# Designing a minibinder against a SufBD core domain protein

The surface covered by the binder consists of two stretches of β-strand and the loop that joins them, with hydrophobic, polar and charged side chains lying close together. It belongs to a SUF system FeS cluster assembly SufBD core domain-containing protein from Candidatus Woykebacteria.

Target sequence: MNYLLTDAKDNLELRVTKNQKHYVLEKLLDYDKEVTSSTKIVIEENGEVYYFLLLSGGSQVSKSIEIVLKGDFSKATILGVYLGEKDQKYHLRVVSNHQGSDSRALTWINGVLYGQSSSNFDGMVKIDSGLHRVNSYLANHVLILGDEASANAIPSLEIESDDVKCSHEATVGQVGDAEMFYLQSRGLTADQAEKLLTQGFFESVTSKIENKEFRLKVSEFMERNSKDVISNKITQ

Starting sequence of the 80-residue minibinder: MKRYRVIVEGKNGVKDEMPIISKNVKKAIKVAIKTAMQSSKKLAELIDDESFEELVNKKGEYTPDKEYEGKNYTVIVEEI

Here is the predicted structure of the unmutated complex.
Amino acid sequence: MNYLLTDAKDNLELRVTKNQKHYVLEKLLDYDKEVTSSTKIVIEENGEVYYFLLLSGGSQVSKSIEIVLKGDFSKATILGVYLGEKDQKYHLRVVSNHQGSDSRALTWINGVLYGQSSSNFDGMVKIDSGLHRVNSYLANHVLILGDEASANAIPSLEIESDDVKCSHEATVGQVGDAEMFYLQSRGLTADQAEKLLTQGFFESVTSKIENKEFRLKVSEFMERNSKDVISNKITQ
Amino acid sequence: MKRYRVIVEGKNGVKDEMPIISKNVKKAIKVAIKTAMQSSKKLAELIDDESFEELVNKKGEYTPDKEYEGKNYTVIVEEI
């Protein structure tokens, strides 16, 4: 497996050459004050990238990800989760830039926001003219658990070919008082209920990882992050 | 290229809103309706082929800051 583990605070430029598969995990789990970084991945003919973004650190994070599906039959699967606590701010820009026919992109990034944290997700699907059989999907779903947390997610489109299938989903949802009350009436504390909702929300993304070895690597960092949160709340 | 805000709204109250970068209003409308149908089953059920073809194939000029009526849906276009 061509596997790359990097810190999301660092810039990354990657070229996926013809017929190659790359697996990329970018993570930021430790608190830094401000992070600004960019990732650019150019995918040649019949190349494939499987990317995962894992964010739970940083006081303000501005990250731009551009995936250029340059060659015919190029494929990108861009997954991610982010967790906002306290007053953290996430600004994420994700662009799927289709330049090849028969290219396919899936972007699915979920966020969970506690406290006064916020996120702005600026997703874009760009499809050049004269292409055929292009398929692109872009989703950002945010679960608001903090009373003062907020999110904005409206994906934009620049589509210049007719033979395309393009769809998008962008939702920002809060847990209703009735849902929290129900979980707590079943014996969960507020913290336990929120953790259960957060874990399920993130697992809806990690379950989309097809390669078992890559899923294990992502899950190892997800479990470490969850244990830190669980350990702190339980021992307090 | 110009930037448009396009809203596709069904009579059932379901809507899809998207910023679109396009050469002209007509293409922006076409992209918006197709994407809305592919993104929302509830809108797809309201947008039949005949109404779609009639709306996107009208003769004459398509202009921004206007509402376009389909059979069970409307399309609002604003230049932004």
């Amino acid at each position: 497996m061509n596997y790359l583990l990097t810190d999301a605070k660092d810039n990354l430029e990657l070229r996926v050459t013809k017929n190659q598969k790359h697996y990329v995990l970018e993570k930021l789990l430790d608190y830094d004050k401000e992070v600004t970084s960019s990732t650019k991945i150019v995918i040649e003919e019949n190349g494939e990238v499987y990317y995962f973004l894992l964010l739970s650190g940083g006081s303000q994070v501005s990250k731009s990800i551009e995936i250029v599906l340059k060659g015919d039959f190029s494929k990108a699967t861009i997954l991610g989760v982010y967790l906002g606590e306290k007053d953290q701010k996430y600004h994420l820009r994700v662009v799927s830039n289709h330049q090849g026919s028969d290219s396919r992109a899936l972007t699915w990034i979920n966020g969970v926001l506690y406290g006064q944290s916020s996120s702005n997700f600026d997703g874009m699907v760009k499809i050049d003219s004269g292409l055929h059989r292009v398929n692109s999907y872009l989703a950002n779903h945010v679960l608001i658990l903090g009373d003062e947390a907020s999110a904005n997610a409206i994906p934009s489109l620049e589509i210049e070919s007719d033979d395309v299938k393009c769809s998008h989903e962008a939702t920002v949802g809060q847990v209703g008082d009735a849902e929290m009350f129900y979980l707590q009436s079943r014996g969960l504390t507020a913290d336990q209920a929120e953790k259960l909702l957060t874990q399920g929300f993130f697992e809806s993304v990690t379950s989309k990882i097809e390669n078992k070895e890559f899923r294990l690597k992502v899950s190892e960092f997800m479990e470490r992050n969850s244990k830190d949160v669980i350990s702190n709340k339980i021992t307090q | 290229m110009k930037r448009y805000r396009v809203i596709v709204e069904g009579k059932n109250g379901v809507k899809d809103e998207m910023p679109i970068i396009s050469k002209n209003v007509k293409k922006a409308i076409k992209v918006a309706i197709k994407t809305a149908m592919q993104s929302s089953k509830k809108l797809a059920e309201l947008i039949d082929d005949e109404s779609f073809e009639e709306l996107v194939n009208k003769k004459g000029e398509y202009t921004p800051d206007k509402e376009y009526e389909g059979k069970n849906y409307t399309v609002i276009v604003e230049e932004i």

All structures here are computed, and every effect reflects a model's assessment of the interface rather than a measurement. Each variant is made from the best design so far and compared with it.

## The first helix and the target's loop

For the K27R/T35V variant, the predicted strength of binding grows greatly. The starting design has no reliably placed complex, whereas here the binder's first helix settles against the target. Its Arg27 forms a salt bridge with the target's Asp162, hydrogen-bonds to the backbone of Ile159 and Ser161, and rests against Glu160. Further along the helix, Val35 presents a methyl group in place of threonine's hydroxyl, which suits its nonpolar neighbours on the target, Leu157 and Cys166. The two changes cannot be credited separately, and both are carried forward.

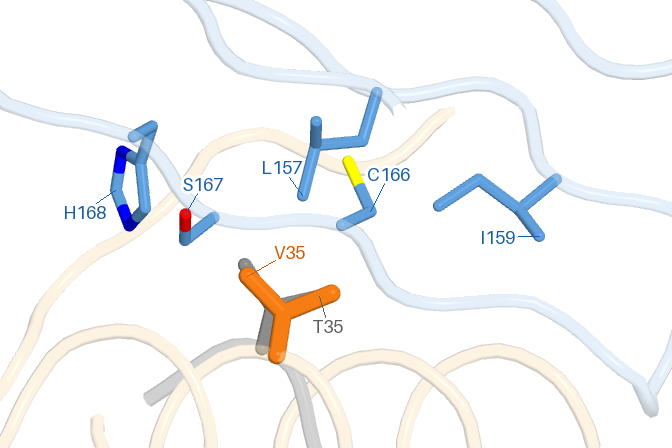
T35V near the target's Leu157 and Cys166, with the old side chain in gray, the new one in orange and target residues in blue. In every panel, a dashed line is a polar contact in that particular model; the description keeps to bonds found in a majority of the models.

Owing to R27A, the modelled complex weakens severely, and the binder no longer takes up a dependable position. Alanine can supply neither the salt bridge to the target's Asp162 nor the hydrogen bonds to the loop backbone. Arg27 therefore appears to be an anchor, and it stays.

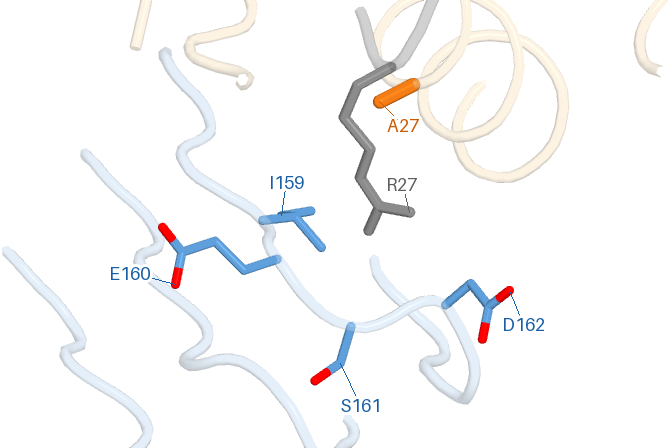
R27A beside the target's loop from Ile159 to Asp162.

## The helix along the strand from Val164 to His168

The Q38D variant of the binder gains predicted affinity. Like the glutamine, Asp38 lies against the target's Lys165 and hydrogen-bonds to the backbone of Cys166, while elsewhere the binder's Asp16 now leans on His168. A negative charge near Lys165 may help, although no salt bridge is seen and the contacts explain little of the gain. Asp38 is retained.

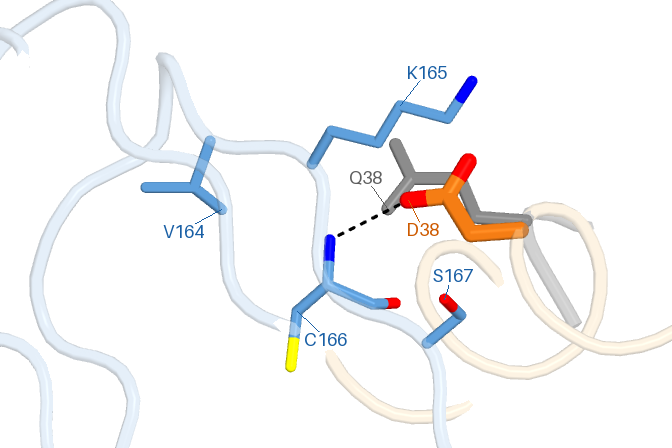
Q38D next to the target's Lys165 and Cys166.

Set against the best design so far, D16E/V35R is predicted to perform far worse, with no convincing placement on the target. Previously, the binder's Asp16 hydrogen-bonded to the target's His168, and Val35 nestled against Leu157, Cys166 and His168. A long, charged arginine plausibly fits poorly in that largely nonpolar space, but the longer acid at position 16 may also contribute. Neither change is kept.

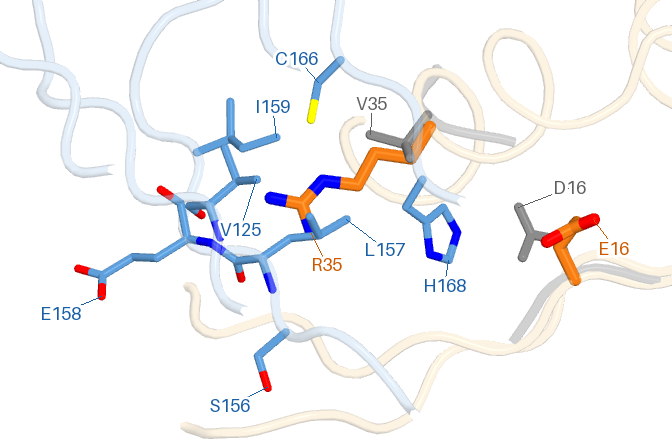
D16E/V35R laid onto the earlier design's pose, near the target's Leu157, Cys166 and His168.

For the S39N variant, the computed strength of binding shrinks sharply. Asparagine preserves serine's contact with the target's Ser167 and its hydrogen bond to the His168 backbone, and it adds hydrogen bonds to both residues. However, the binder's Asp16 loses its hold on His168, and Met1 leaves Glu160. The larger side chain seems to make its new bonds at its neighbours' expense, so Ser39 remains.

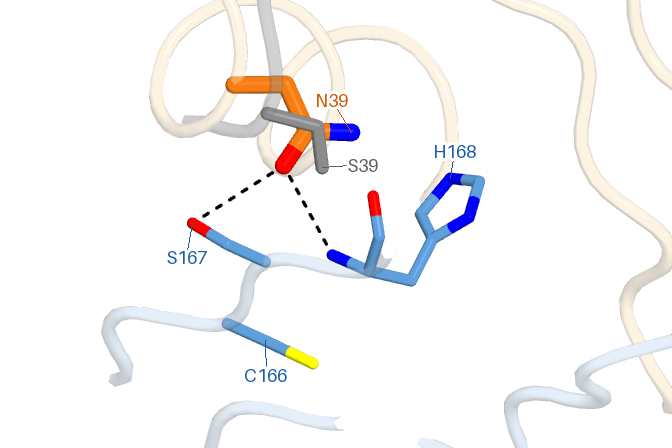
S39N facing the target's Ser167 and His168.

Owing to D38W, the predicted complex weakens. Tryptophan lies across the target's Lys165 and Cys166 but lacks aspartate's hydrogen bond to the Cys166 backbone, and the binder's Ser39 loses contact with Ser167. Bulk is apparently a poor substitute for a polar group that can engage this strand, and Asp38 stays.

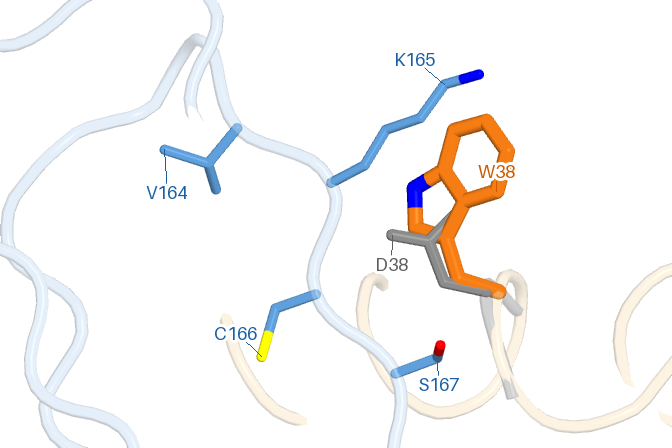
D38W over the target's Lys165 and Cys166.

## The two ends of the interface

The M1K variant of the binder gains affinity in the prediction. At the binder's N-terminus, methionine merely rested on the target's Glu158 and Glu160, whereas lysine forms salt bridges with them. Charge complementarity with this acidic patch is the likely benefit, and Lys1 is carried forward.

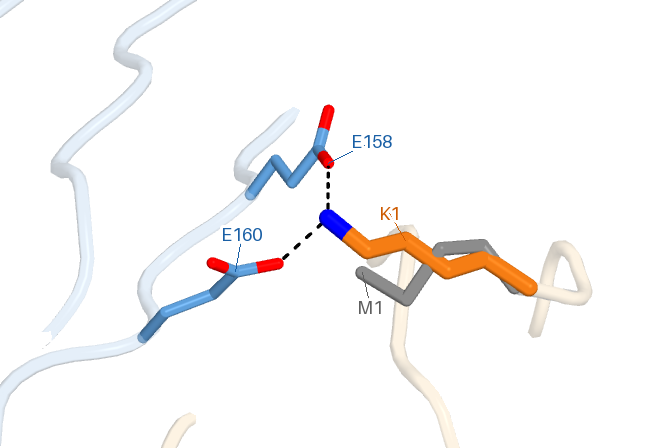
M1K beside the target's Glu158 and Glu160.

Compared with the best design so far, S39D underperforms in the model. Aspartate keeps serine's contacts and adds a hydrogen bond to the target's His168, which the binder's Met18 now also touches. Yet Asp16 loses its hydrogen bond to that histidine, Val35 loses contact with it, and Pro19 parts from the target's Ile154. As with asparagine, a longer side chain seems to disturb the arrangement around His168, and serine is kept.

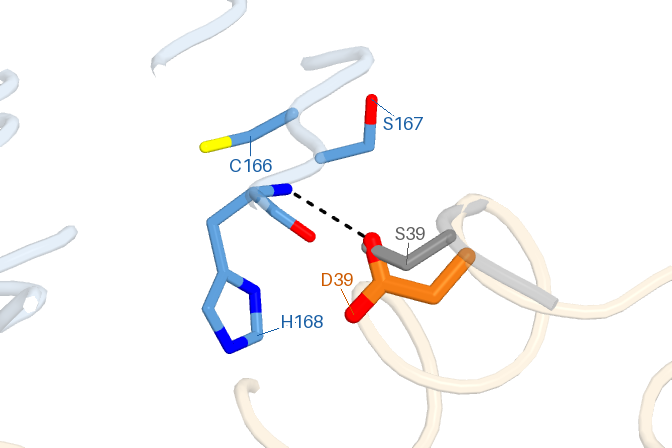
S39D near the target's Ser167 and His168.

## The second strand and the neighbouring helix

For the I21A/R27K variant, the expected strength of binding shrinks. In the binder's second strand, Ala21 maintains isoleucine's backbone pairing with the target's Leu157 and its contact with Glu158, against which Lys1 now also packs. Lys27 still touches Glu160 but makes neither arginine's salt bridge to Asp162 nor its hydrogen bonds to the loop backbone. This suggests that the loop needs the broad guanidinium group as well as a positive charge, although the smaller residue at position 21 may share the blame. Both changes are dropped.

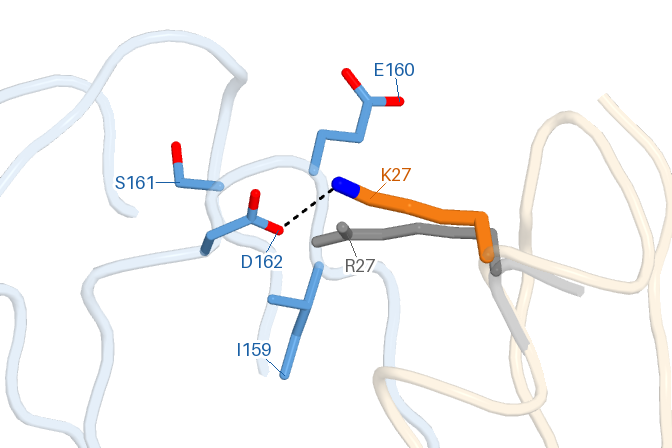
R27K beside the target's Ile159, Glu160, Ser161 and Asp162.

Owing to N12D/P19N/M37A, the modelled complex strengthens. Binder positions 12 and 37 have no lasting contact with the target before or after. Asn19 gives up proline's contact with the target's Ile154, keeps those with Ser156 and Leu157, and adds a backbone hydrogen bond with Pro155. Elsewhere, the binder's Ser39 now packs against His168, while Val35 leaves it and Arg27 leaves Glu160. Proline has no backbone NH to donate, so replacing it plausibly extends the strand pairing, but no variant isolates this effect. All three changes are carried forward.

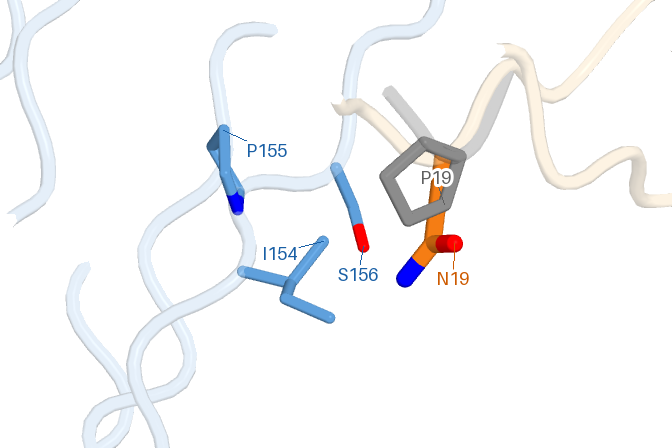
P19N alongside the target's Ile154, Pro155 and Ser156.

The V31I variant of the binder keeps about the same predicted affinity. Either residue packs from the helix onto the target's Ile159, and the extra carbon finds no new partner. Val31 is left in place.

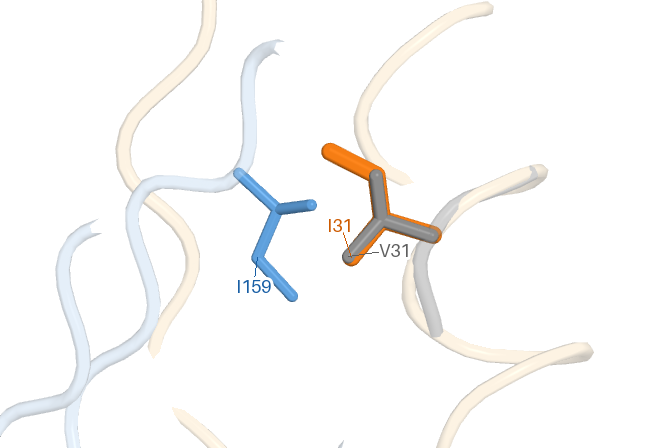
V31I against the target's Ile159.

Measured only by prediction against the best design so far, K1T/N19T roughly matches it. Thr19 reproduces asparagine's backbone pairing and its contact with the target's Ser156. Thr1 loses the salt bridges and only grazes Glu158, and the binder's Arg3 loses a hydrogen bond to Ser156. The contacts do not explain why these losses cost so little; Lys1 may be dispensable by this stage, or Thr19 may compensate. Neither change is adopted.

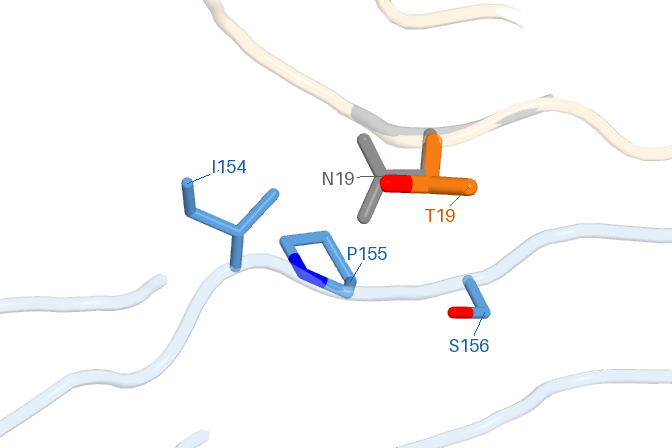
N19T alongside the target's Ile154, Pro155 and Ser156.

## The surroundings of His168 and Pro155

For the D16S variant, the predicted strength of binding persists at about the same level. Serine loses aspartate's packing against the target's His168 but still hydrogen-bonds to it, which suggests that a negative charge is unnecessary here. Asp16 remains.

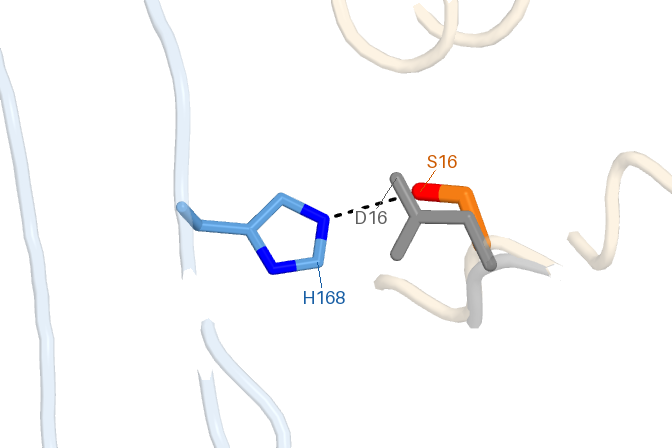
D16S near the target's His168.

With N19Y, the computed complex stays about as strong as before. Tyrosine retains the backbone pairing with the target's Pro155 and Leu157, still touches Ser156 and adds contact with Ile154, while the binder's Arg3 loses its hydrogen bond to Ser156. The similar results for asparagine, threonine and tyrosine imply that this position works mainly through its backbone. Asn19 stays.

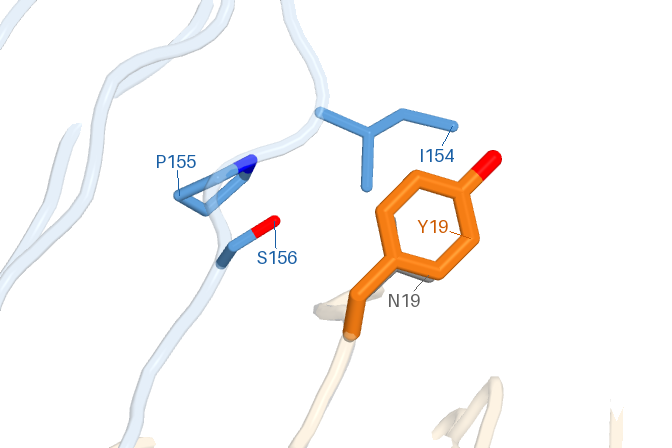
N19Y beside the target's Ile154, Pro155 and Ser156.

The S39T variant of the binder essentially keeps its modelled affinity. Like serine, threonine packs on the target's Ser167 and His168 and hydrogen-bonds to the His168 backbone, although the binder's Asp38 loses contact with Ser167. A short side chain bearing a hydroxyl seems to fit where asparagine and aspartate do not. Ser39 is retained.

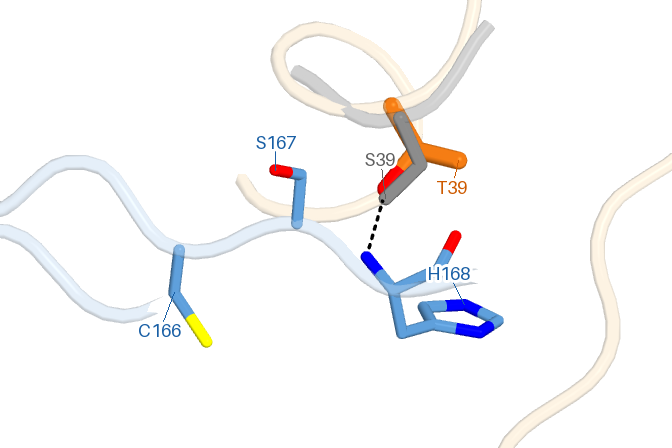
S39T facing the target's Ser167 and His168.

Relative to the best design so far, V35F/D38N/S39A underperforms in the prediction. Phe35 touches the target's Leu157 and Cys166 as valine did, but the binder's Met18 loses contact with Leu157, perhaps through crowding. Asn38 keeps the Cys166 hydrogen bond and the Ser167 contact while leaving Lys165. Ala39 still touches His168 but loses serine's hydrogen bond and its contact with Ser167. Any of these could contribute, and none of the changes is kept.

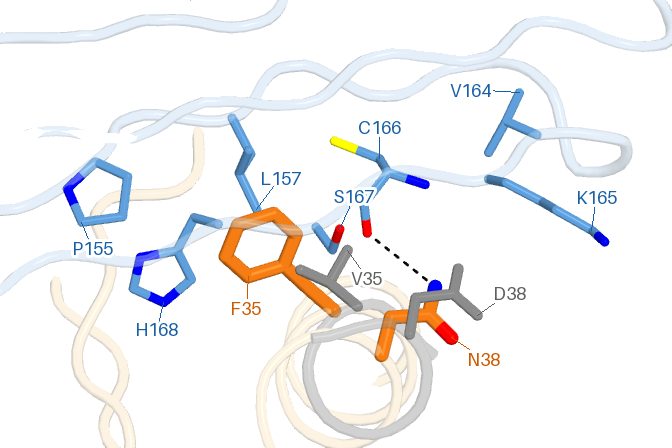
V35F and D38N near the target's Leu157, Lys165, Cys166 and Ser167.

## The interface as a whole

The best design overall carries M1K/N12D/P19N/R27K's reverse, K27R, together with T35V/M37A/Q38D. It is predicted to bind far better than the starting design, with a confidently modelled interface.

Final sequence: KKRYRVIVEGKDGVKDEMNIISKNVKRAIKVAIKVAADSSKKLAELIDDESFEELVNKKGEYTPDKEYEGKNYTVIVEEI

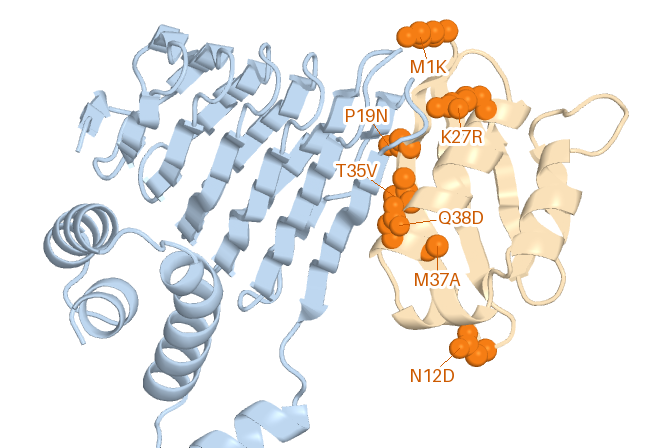
The final complex, with the target in pale blue, the binder in pale orange and side chains that differ from the start as orange spheres.

The predictions favor a binder that pairs a strand with the target and lays a helix alongside it. In the strand, positions 19 and 21 bond to the backbone of the target's Pro155 and Leu157, and position 19 accepts varied side chains, with proline probably best avoided. On the helix, arginine at 27 is favored for anchoring Asp162 and the loop backbone, and Lys30 and Lys34 also engage Asp162. Lysine at position 1 complements Glu158 and Glu160, though it appears less essential.

The nonpolar patch formed by the target's Leu157, Ile159 and Cys166 is well served by valine or isoleucine at binder position 31 and valine at 35. Along the strand from Lys165 to His168, the predictions favor short polar residues: aspartate at 38, serine or threonine at 39, and aspartate or serine at 16. They disfavor alanine at 27, tryptophan at 38, and asparagine or aspartate at 39. Lysine at 27 and arginine or phenylalanine at 35 are also suspect, although each was tried only alongside other changes.